# Tuning a minibinder against glucosamine 6-phosphate N-acetyltransferase

The target was a lophotrochozoan glucosamine 6-phosphate N-acetyltransferase, and the starting design was a helical minibinder of 86 residues.

Target sequence: MTKFNDLPSDDNSYLFDPKILKDINWENATCTFKNNISIANPGDSLVMRPLRDDDFHQDYLELLGQLTKVGKIEEETFFKRFEEMKECCGTYYIIVIEDLKNNRIIGTSSLIIEHKFIHTAGQRGRIEDVVVDNEFRGKQLGKLLVQALVLVAKKLGVYKISLECKIHNIPFYELFGFKKDEQSFMIQRFEEMY

Starting design: MTPEEQAARNREHRAEFERIKAQFEALRARGFDSEEAISEIQKQLRSLLRRNPDISDEALIEVHAVMAVLRQAVRRHLLARLARGE

This is the structural model for those sequences.
Amino acid sequence: MTKFNDLPSDDNSYLFDPKILKDINWENATCTFKNNISIANPGDSLVMRPLRDDDFHQDYLELLGQLTKVGKIEEETFFKRFEEMKECCGTYYIIVIEDLKNNRIIGTSSLIIEHKFIHTAGQRGRIEDVVVDNEFRGKQLGKLLVQALVLVAKKLGVYKISLECKIHNIPFYELFGFKKDEQSFMIQRFEEMY
Amino acid sequence: MTPEEQAARNREHRAEFERIKAQFEALRARGFDSEEAISEIQKQLRSLLRRNPDISDEALIEVHAVMAVLRQAVRRHLLARLARGE
């Protein structure tokens, strides 16, 4: 447990209640982690927390740009989208790893909860947008991000969790209990390719 | 680095932070009335962190406490602009 887990914060600035992460029983993790890596201790001067409404200023979008095309997003647009996600209570769980010494976001992943009528008004989870800054790879952070969100999904009571990944990443996701399914992912793209 | 060398660097980091904190307190006393002044203090704090990777944990916590207050002030300005339709 690091002393950085109790830094002052504005509770209204988080995408979701930080207690959801803090209350995770890490004993339930299925992966092994070296050097006591956990939600409470992601590494030296690193903190794992929910996305904050000012992470625009901590390179969150730049980090996402290492994964896919982000485009130009103004601060006001970021804030409005953040508020839209926050208003969808119980749907968006975006977590980040902040590097306190560089004042920037260096890791993130998203859990999306789909509310259903099937499974007795159940809900399911989807993992998306897993990325760790190039300079922080090899430190178990991708594994930590996914393990944390799988445990969040279990705590929320989903009946299943899924994701899409490249074939070479299948062994990575199998660490958390995912299995390749027989169903195909179907896609239709609506933006012009350049 | 020797303990004496590290202690000297820690004193330098603290002195620089205290100068920035004085600017912060002056702006706080004015009710954070200038977005430009808030941004300048934020830049100085980020620069302090980047130049001093060996900053003590105690100082790092204090820097982030100040940054949390500055984020609240920035948020208030942003919300005011959005309310005006800007």
């Amino acid at each position: 447990m690091t002393k950085f887990n109790d830094l002052p914060s504005d509770d209204n600035s988080y995408l979701f209640d930080p207690k959801i992460l803090k209350d995770i029983n890490w004993e339930n993790a299925t992966c092994t982690f070296k050097n006591n890596i956990s939600i409470a201790n992601p590494g030296d001067s690193l903190v794992m927390r929910p996305l904050r409404d000012d992470d625009f200023h901590q390179d969150y979008l730049e980090l996402l740009g290492q994964l896919t095309k982000v485009g130009k997003i103004e601060e006001e647009t970021f804030f409005k989208r953040f508020e839209e996600m926050k208003e969808c209570c119980g749907t968006y769980y975006i977590i980040v790893i902040e590097d306190l010494k560089n004042n920037r976001i260096i890791g993130t992943s998203s859990l999306i909860i789909e509310h259903k009528f099937i499974h007795t008004a159940g809900q399911r989870g989807r993992i998306e947008d897993v990325v760790v800054d190039n300079e922080f790879r090899g430190k178990q952070l991708g594994k930590l991000l996914v393990q944390a969100l799988v445990l969040v999904a279990k705590k929320l009571g989903v009946y299943k969790i899924s994701l899409e990944c490249k074939i070479h990443n299948i062994p990575f996701y199998e660490l958390f209990g995912f299995k390749k399914d027989e169903q195909s992912f179907m896609i239709q793209r609506f933006e012009e390719m350049y | 680095m020797t303990p004496e060398e590290q202690a000297a660097r820690n004193r330098e980091h603290r002195a620089e932070f205290e100068r920035i904190k004085a600017q912060f307190e002056a702006l706080r006393a004015r009710g954070f009335d200038s977005e430009e002044a808030i941004s300048e203090i934020q830049k100085q704090l980020r620069s302090l962190l980047r130049r001093n990777p060996d900053i003590s944990d105690e100082a790092l916590i204090e820097v982030h406490a100040v940054m949390a207050v500055l984020r609240q002030a920035v948020r208030r300005h942003l919300l005011a602009r959005l309310a005006r339709g800007e």

All structures and outcomes described here are model predictions, untested by experiment.

The binder lay against the target mainly through its third helix. At one end, its Asp57, Leu60, Ile61 and His64 covered a patch formed by target Lys3, Phe4, Leu7, Leu100 and Lys101. Midway, binder Arg71 and Arg75 paired with target Asp54 and Asp53, respectively. At the far end, binder Leu78, Leu79, Arg81 and Leu82 met the target helix carrying Glu76 and Phe79. From the binder's second helix, Arg46 touched target Asn103.

Each variant was built on the best design so far, called the template, and compared with it.

## 1. A68S

A68S likely made the binder neither tighter nor looser. Ala68, in the third helix, had rested against target Pro8, and serine instead formed a hydrogen bond to that residue's backbone. A hydroxyl must shed water to make such a bond, so the exchange may have been roughly even. The template kept alanine.

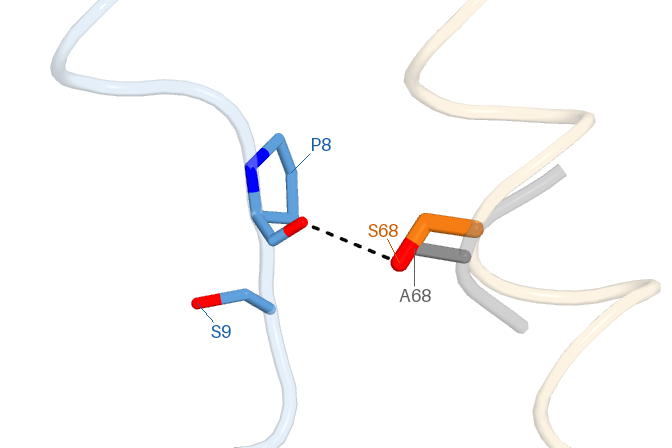
A68S beside target Pro8 and Ser9, with the old side chain in gray, the new one in orange and target residues in blue. The close-ups each come from a single predicted structure, whose polar contacts are dashed; the description keeps to bonds found in a majority of the models.

## 2. M67L and L78K

It would seem that M67L and L78K together left predicted affinity higher. Binder Met67 had packed against target Asn103, which leucine only grazed. Leu78 had lain against target Glu76 and Phe79, while lysine kept the Phe79 contact and formed a salt bridge with Glu75. A hydrocarbon stem with a charged tip plausibly suits an aromatic ring flanked by acids.

Elsewhere, binder Arg46 gained target Asp54 and His57, and binder Leu49 reached Asn103, while some contacts with target Leu7 and Lys101 lapsed. The credit could not be divided between the edits, and both entered the template.

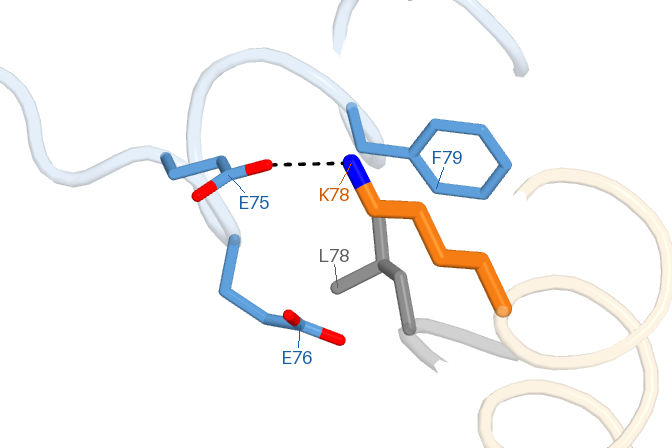
L78K with target Glu75, Glu76 and Phe79.

## 3. R46F and R71K

The variant with R46F and R71K probably bound far less strongly, by prediction. At binder position 46, phenylalanine retained the packing on target Asn103 but lost Asp54 and His57. At position 71, lysine gave up arginine's salt bridge to target Asp11 and hydrogen bond to Ser13, bonding to Gln58 instead and remaining near the like-charged Arg52. Binder Arg50 also lost its links to target His57 and Asp59. Either edit could have done the damage, and neither was kept.

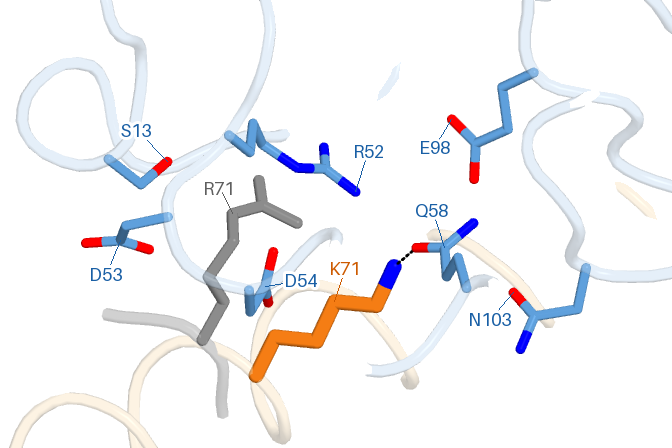
R71K with target Ser13, Arg52, Asp53, Asp54, Gln58, Glu98 and Asn103.

## 4. R71E and L82W

With R71E and L82W in the binder, the complex was expected to be much less stable. Arg71 had engaged target Asp11 and Ser13, and Leu82 had rested on target Glu83. The variant could not be placed reliably, so its contacts were unknown. Charge reversal near aspartates and added bulk near the helix end were both possible causes. The template stood.

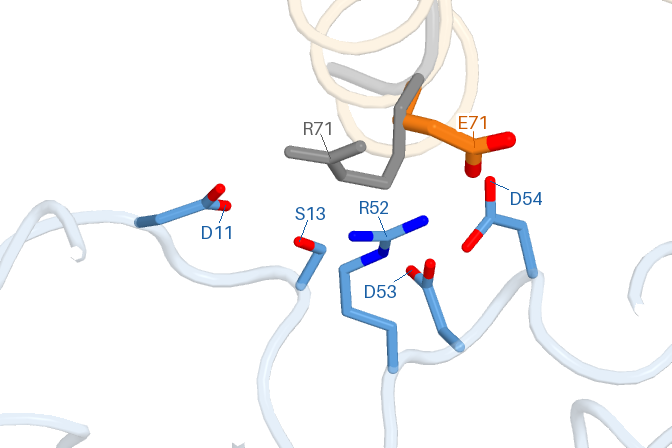
R71E, with the variant laid onto the template's pose, near target Asp11, Ser13, Arg52, Asp53 and Asp54.

## 5. L60V

For L60V, the computed consequence was a gain in binding. Binder Leu60 had packed against target Phe4, Leu100 and Lys101, and valine retained Leu100 and Lys101. Farther along the helix, binder Lys78 added packing on target Glu75. The shorter side chain may have let the helix settle more comfortably, though the contacts offered no clear explanation. Val60 joined the template.

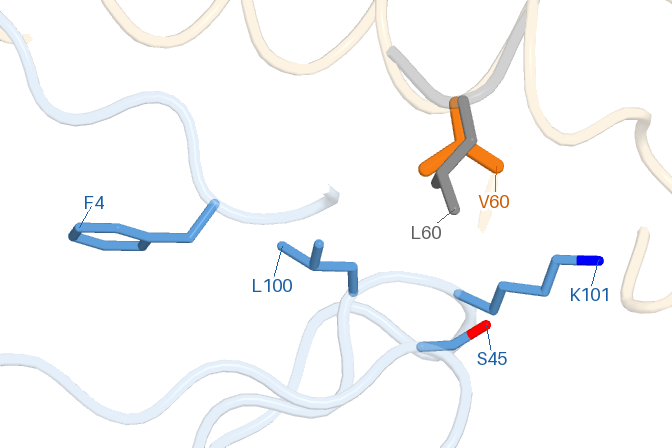
L60V with target Phe4, Ser45, Leu100 and Lys101.

## 6. S56T

According to the structural model, S56T left binding essentially unaffected. This position lay in the binder loop before the third helix, and neither serine nor threonine made lasting contact with the target. The extra methyl group presumably had nothing to engage, and serine stayed.

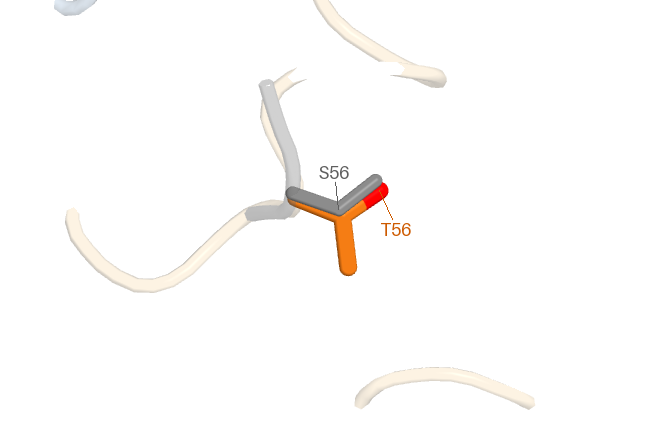
S56T in the binder loop, with no target residue near enough to draw.

## 7. R71E

R71E on its own likely made the modelled binder far looser. Glutamate turned the like-charge encounter with target Arg52 into a salt bridge, but it lost the bonds to Asp11 and Ser13 and put a negative charge beside Asp53 and Asp54. Binder Arg46 lost its bridge to Asp54 as well. The acidic surroundings evidently counted for more than the one nearby arginine, and the template kept Arg71.

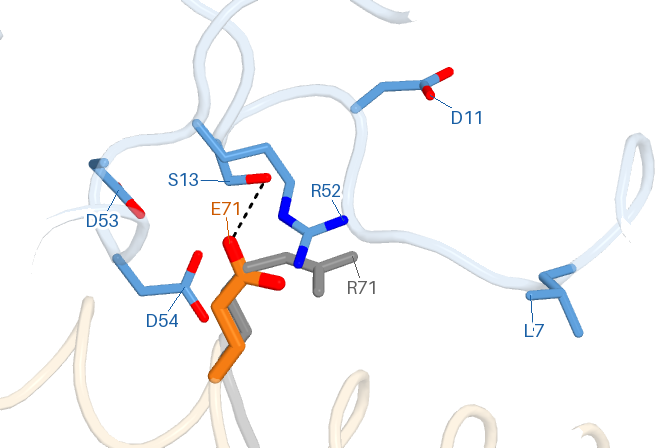
R71E with target Leu7, Asp11, Ser13, Arg52, Asp53 and Asp54.

## 8. H64F

H64F appeared to leave predicted affinity much lower. Binder His64 had both packed on target Leu100 and formed a hydrogen bond to its backbone. Phenylalanine packed on Leu100 and Leu7 but could not make that bond, and binder Arg71 and Arg75 lost hydrogen bonds to target Ser13 and Asn12. The histidine may have held the helix in register in a way that nonpolar packing could not. It was retained.

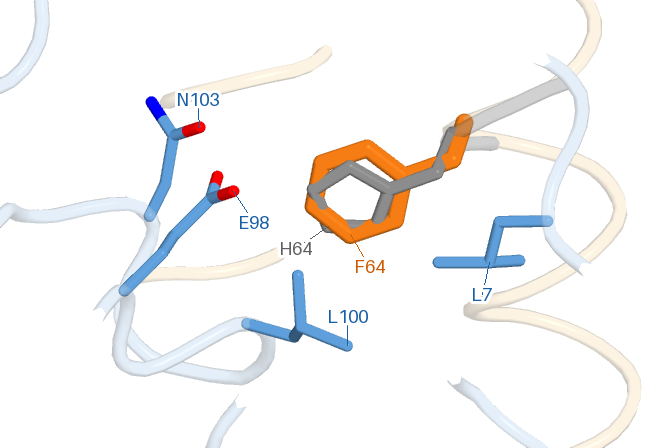
H64F with target Leu7, Glu98, Leu100 and Asn103.

## 9. A68W

The A68W variant probably bound less strongly in the model. Binder Ala68 had no persistent target contact in this template, whereas tryptophan reached Pro8. Meanwhile, binder Arg46 lost its bridge to target Asp54, and Arg75 lost a hydrogen bond to target Asn12. Since little changed with serine here, the large ring may have nudged the helix away from its polar partners. Alanine remained.

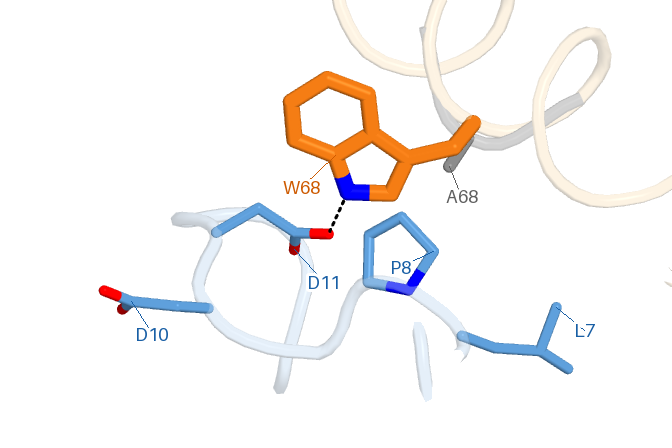
A68W with target Leu7, Pro8, Asp10 and Asp11.

## 10. R75K

Given R75K, the complex was predicted to be far less stable. Binder Arg75 had bridged target Asp53 and Glu83, bonded to the backbone and side chain of Asn12, and packed on Ser13. Lysine kept Asp53 and the backbone bond but lost Glu83, Ser13 and the side-chain bond. Binder Arg71 also let go of Ser13. Charge alone seemed insufficient, perhaps because arginine's broad guanidinium group can serve several partners at once. The edit was dropped.

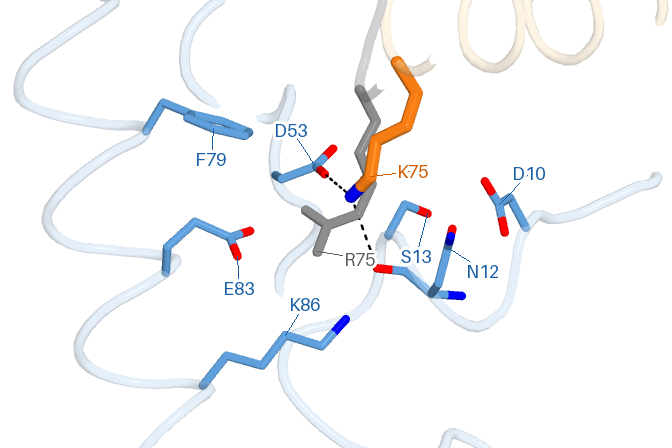
R75K with target Asp10, Asn12, Ser13, Asp53, Phe79, Glu83 and Lys86.

## 11. K78E

K78E brought a large loss in computed binding. Binder Lys78 had paired with target Glu75 and lain against Phe79. No dependable arrangement emerged for the variant, but repulsion from target Glu75 and Glu76 was a reasonable inference. Lysine stayed in the template.

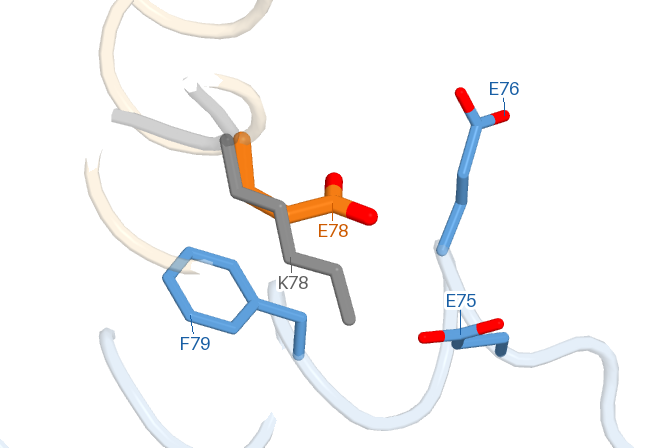
K78E with target Glu75, Glu76 and Phe79.

## 12. D57N

In the structural model, D57N left binding about where it was. Binder Asp57, at the start of the third helix, had formed salt bridges with target Lys3 and Lys101. Asparagine instead made a hydrogen bond to Lys101 and packed on Thr2 and Phe4. The new contacts may have compensated for the lost charge pairs. The template kept aspartate.

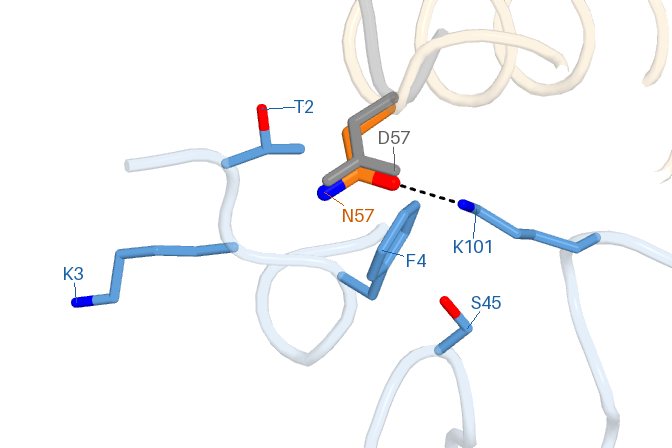
D57N with target Thr2, Lys3, Phe4, Ser45 and Lys101.

## 13. I38P

I38P likely made the binder tighter, according to the prediction. Neither isoleucine nor proline at this second-helix position steadily touched the target. Elsewhere, a hydrogen bond to target Asn12 passed from binder Arg75 to Gln72, and binder Lys78 gained a salt bridge with target Glu76. Proline restricts the backbone and may have adjusted how the helices sat, but nothing local explained the gain. Pro38 was carried forward.

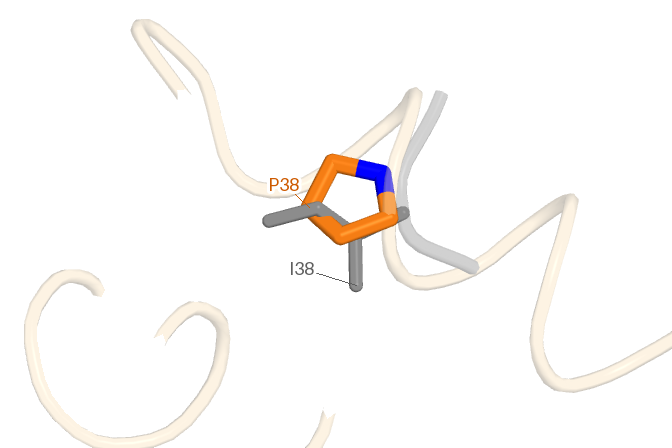
I38P in the binder's second helix, with no target residue near enough to draw.

## 14. R46L

R46L seemed to leave modelled affinity far lower. Leucine still packed on target Asn103, but arginine's salt bridge to Asp54 and contact with His57 were gone. Binder Arg50 also lost its hydrogen bond to the backbone of target His57. As phenylalanine had hinted, a nonpolar side chain apparently could not replace a long, charged one here. Arg46 was kept.

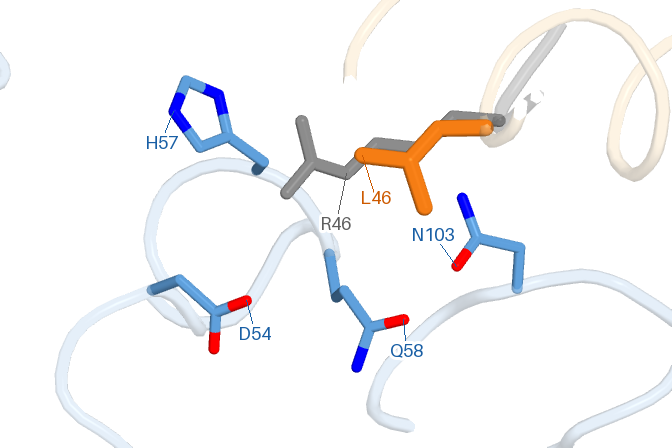
R46L with target Asp54, His57, Gln58 and Asn103.

## 15. R46Q and R50Q

The variant carrying R46Q and R50Q probably bound much less strongly in the model. Binder Arg46 had paired with target Asp54, while Arg50 had paired with Asp59 and bonded to the backbones of His57 and Asn103. The shorter, neutral glutamines merely brushed the surface. This suggested a need for reach and charge, though Arg50's own share was not isolated. The template was unchanged.

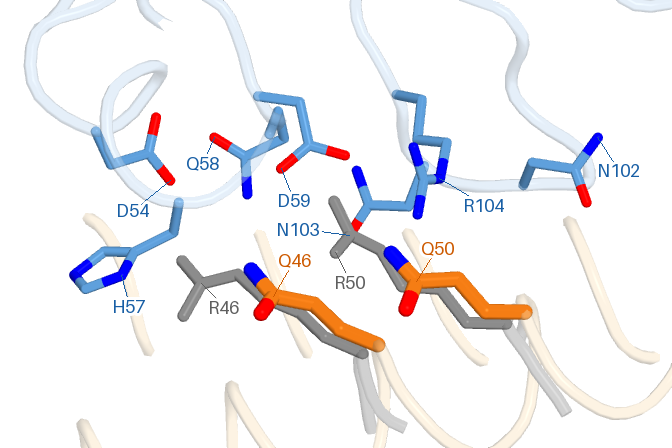
R46Q and R50Q with target Asp54, His57, Gln58, Asp59, Asn102, Asn103 and Arg104.

## 16. V60L and K78L

With V60L and K78L restoring the original leucines, the complex was expected to be far less stable. Binder Leu60 touched target Phe4, Leu100 and Lys101, as valine did in this template. Leu78 kept target Phe79 but could not bridge to Glu75 or Glu76, and binder Arg46 lost target Asp54 and His57. The result fit the earlier gains involving these positions without apportioning the loss. Neither reversion was kept.

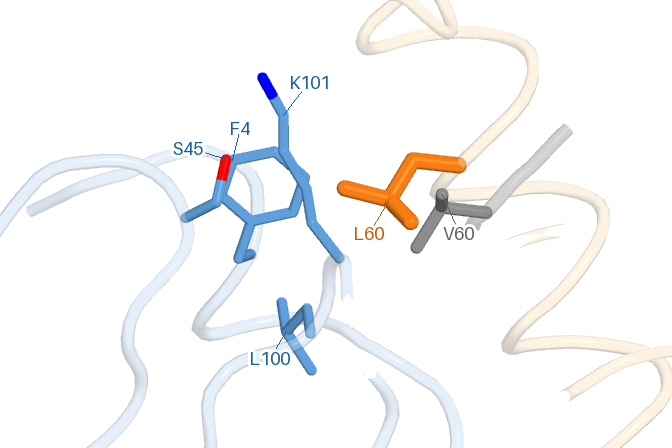
V60L with target Phe4, Ser45, Leu100 and Lys101.

## What this target wants from a binder

The best design came from variant 13 and carried I38P, L60V, M67L and L78K. It was predicted to bind far better than the start, with a confidently modelled interface.

Final design: MTPEEQAARNREHRAEFERIKAQFEALRARGFDSEEAPSEIQKQLRSLLRRNPDISDEAVIEVHAVLAVLRQAVRRHKLARLARGE

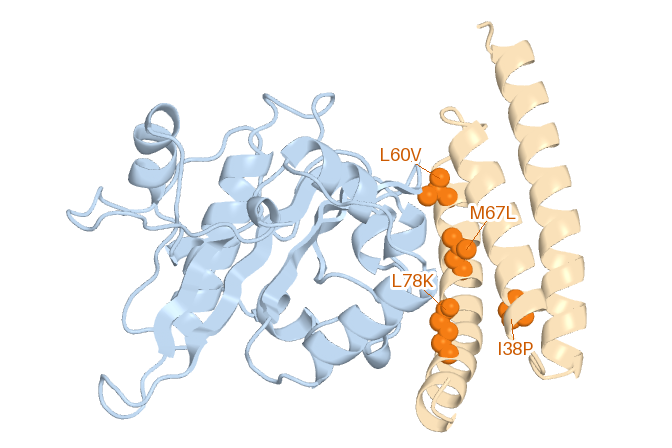
The final complex, with the target in pale blue, the binder in pale orange and the side chains that differ from the start as orange spheres.

The predictions favored long, positive side chains facing the target's acidic surface. The clearest cases were binder Arg46 at target Asp54, Arg71 at Ser13 and the nearby aspartates, and Arg75 between Asn12, Asp53 and Glu83. Binder Lys78 suited target Glu75, Glu76 and Phe79. Binder Arg50 reached target Asp59, although it was never tested alone.

Against the patch around target Leu100, the models preferred compact valine at binder position 60 and a hydrogen-bonding histidine at 64. They also favored a small residue at 68 and, for unclear reasons, proline at 38, while tolerating conservative edits at 56 and 57. The changes they advised against were acids at 71 or 78, an uncharged residue at 46, lysine at 75, phenylalanine at 64 and tryptophan at 68.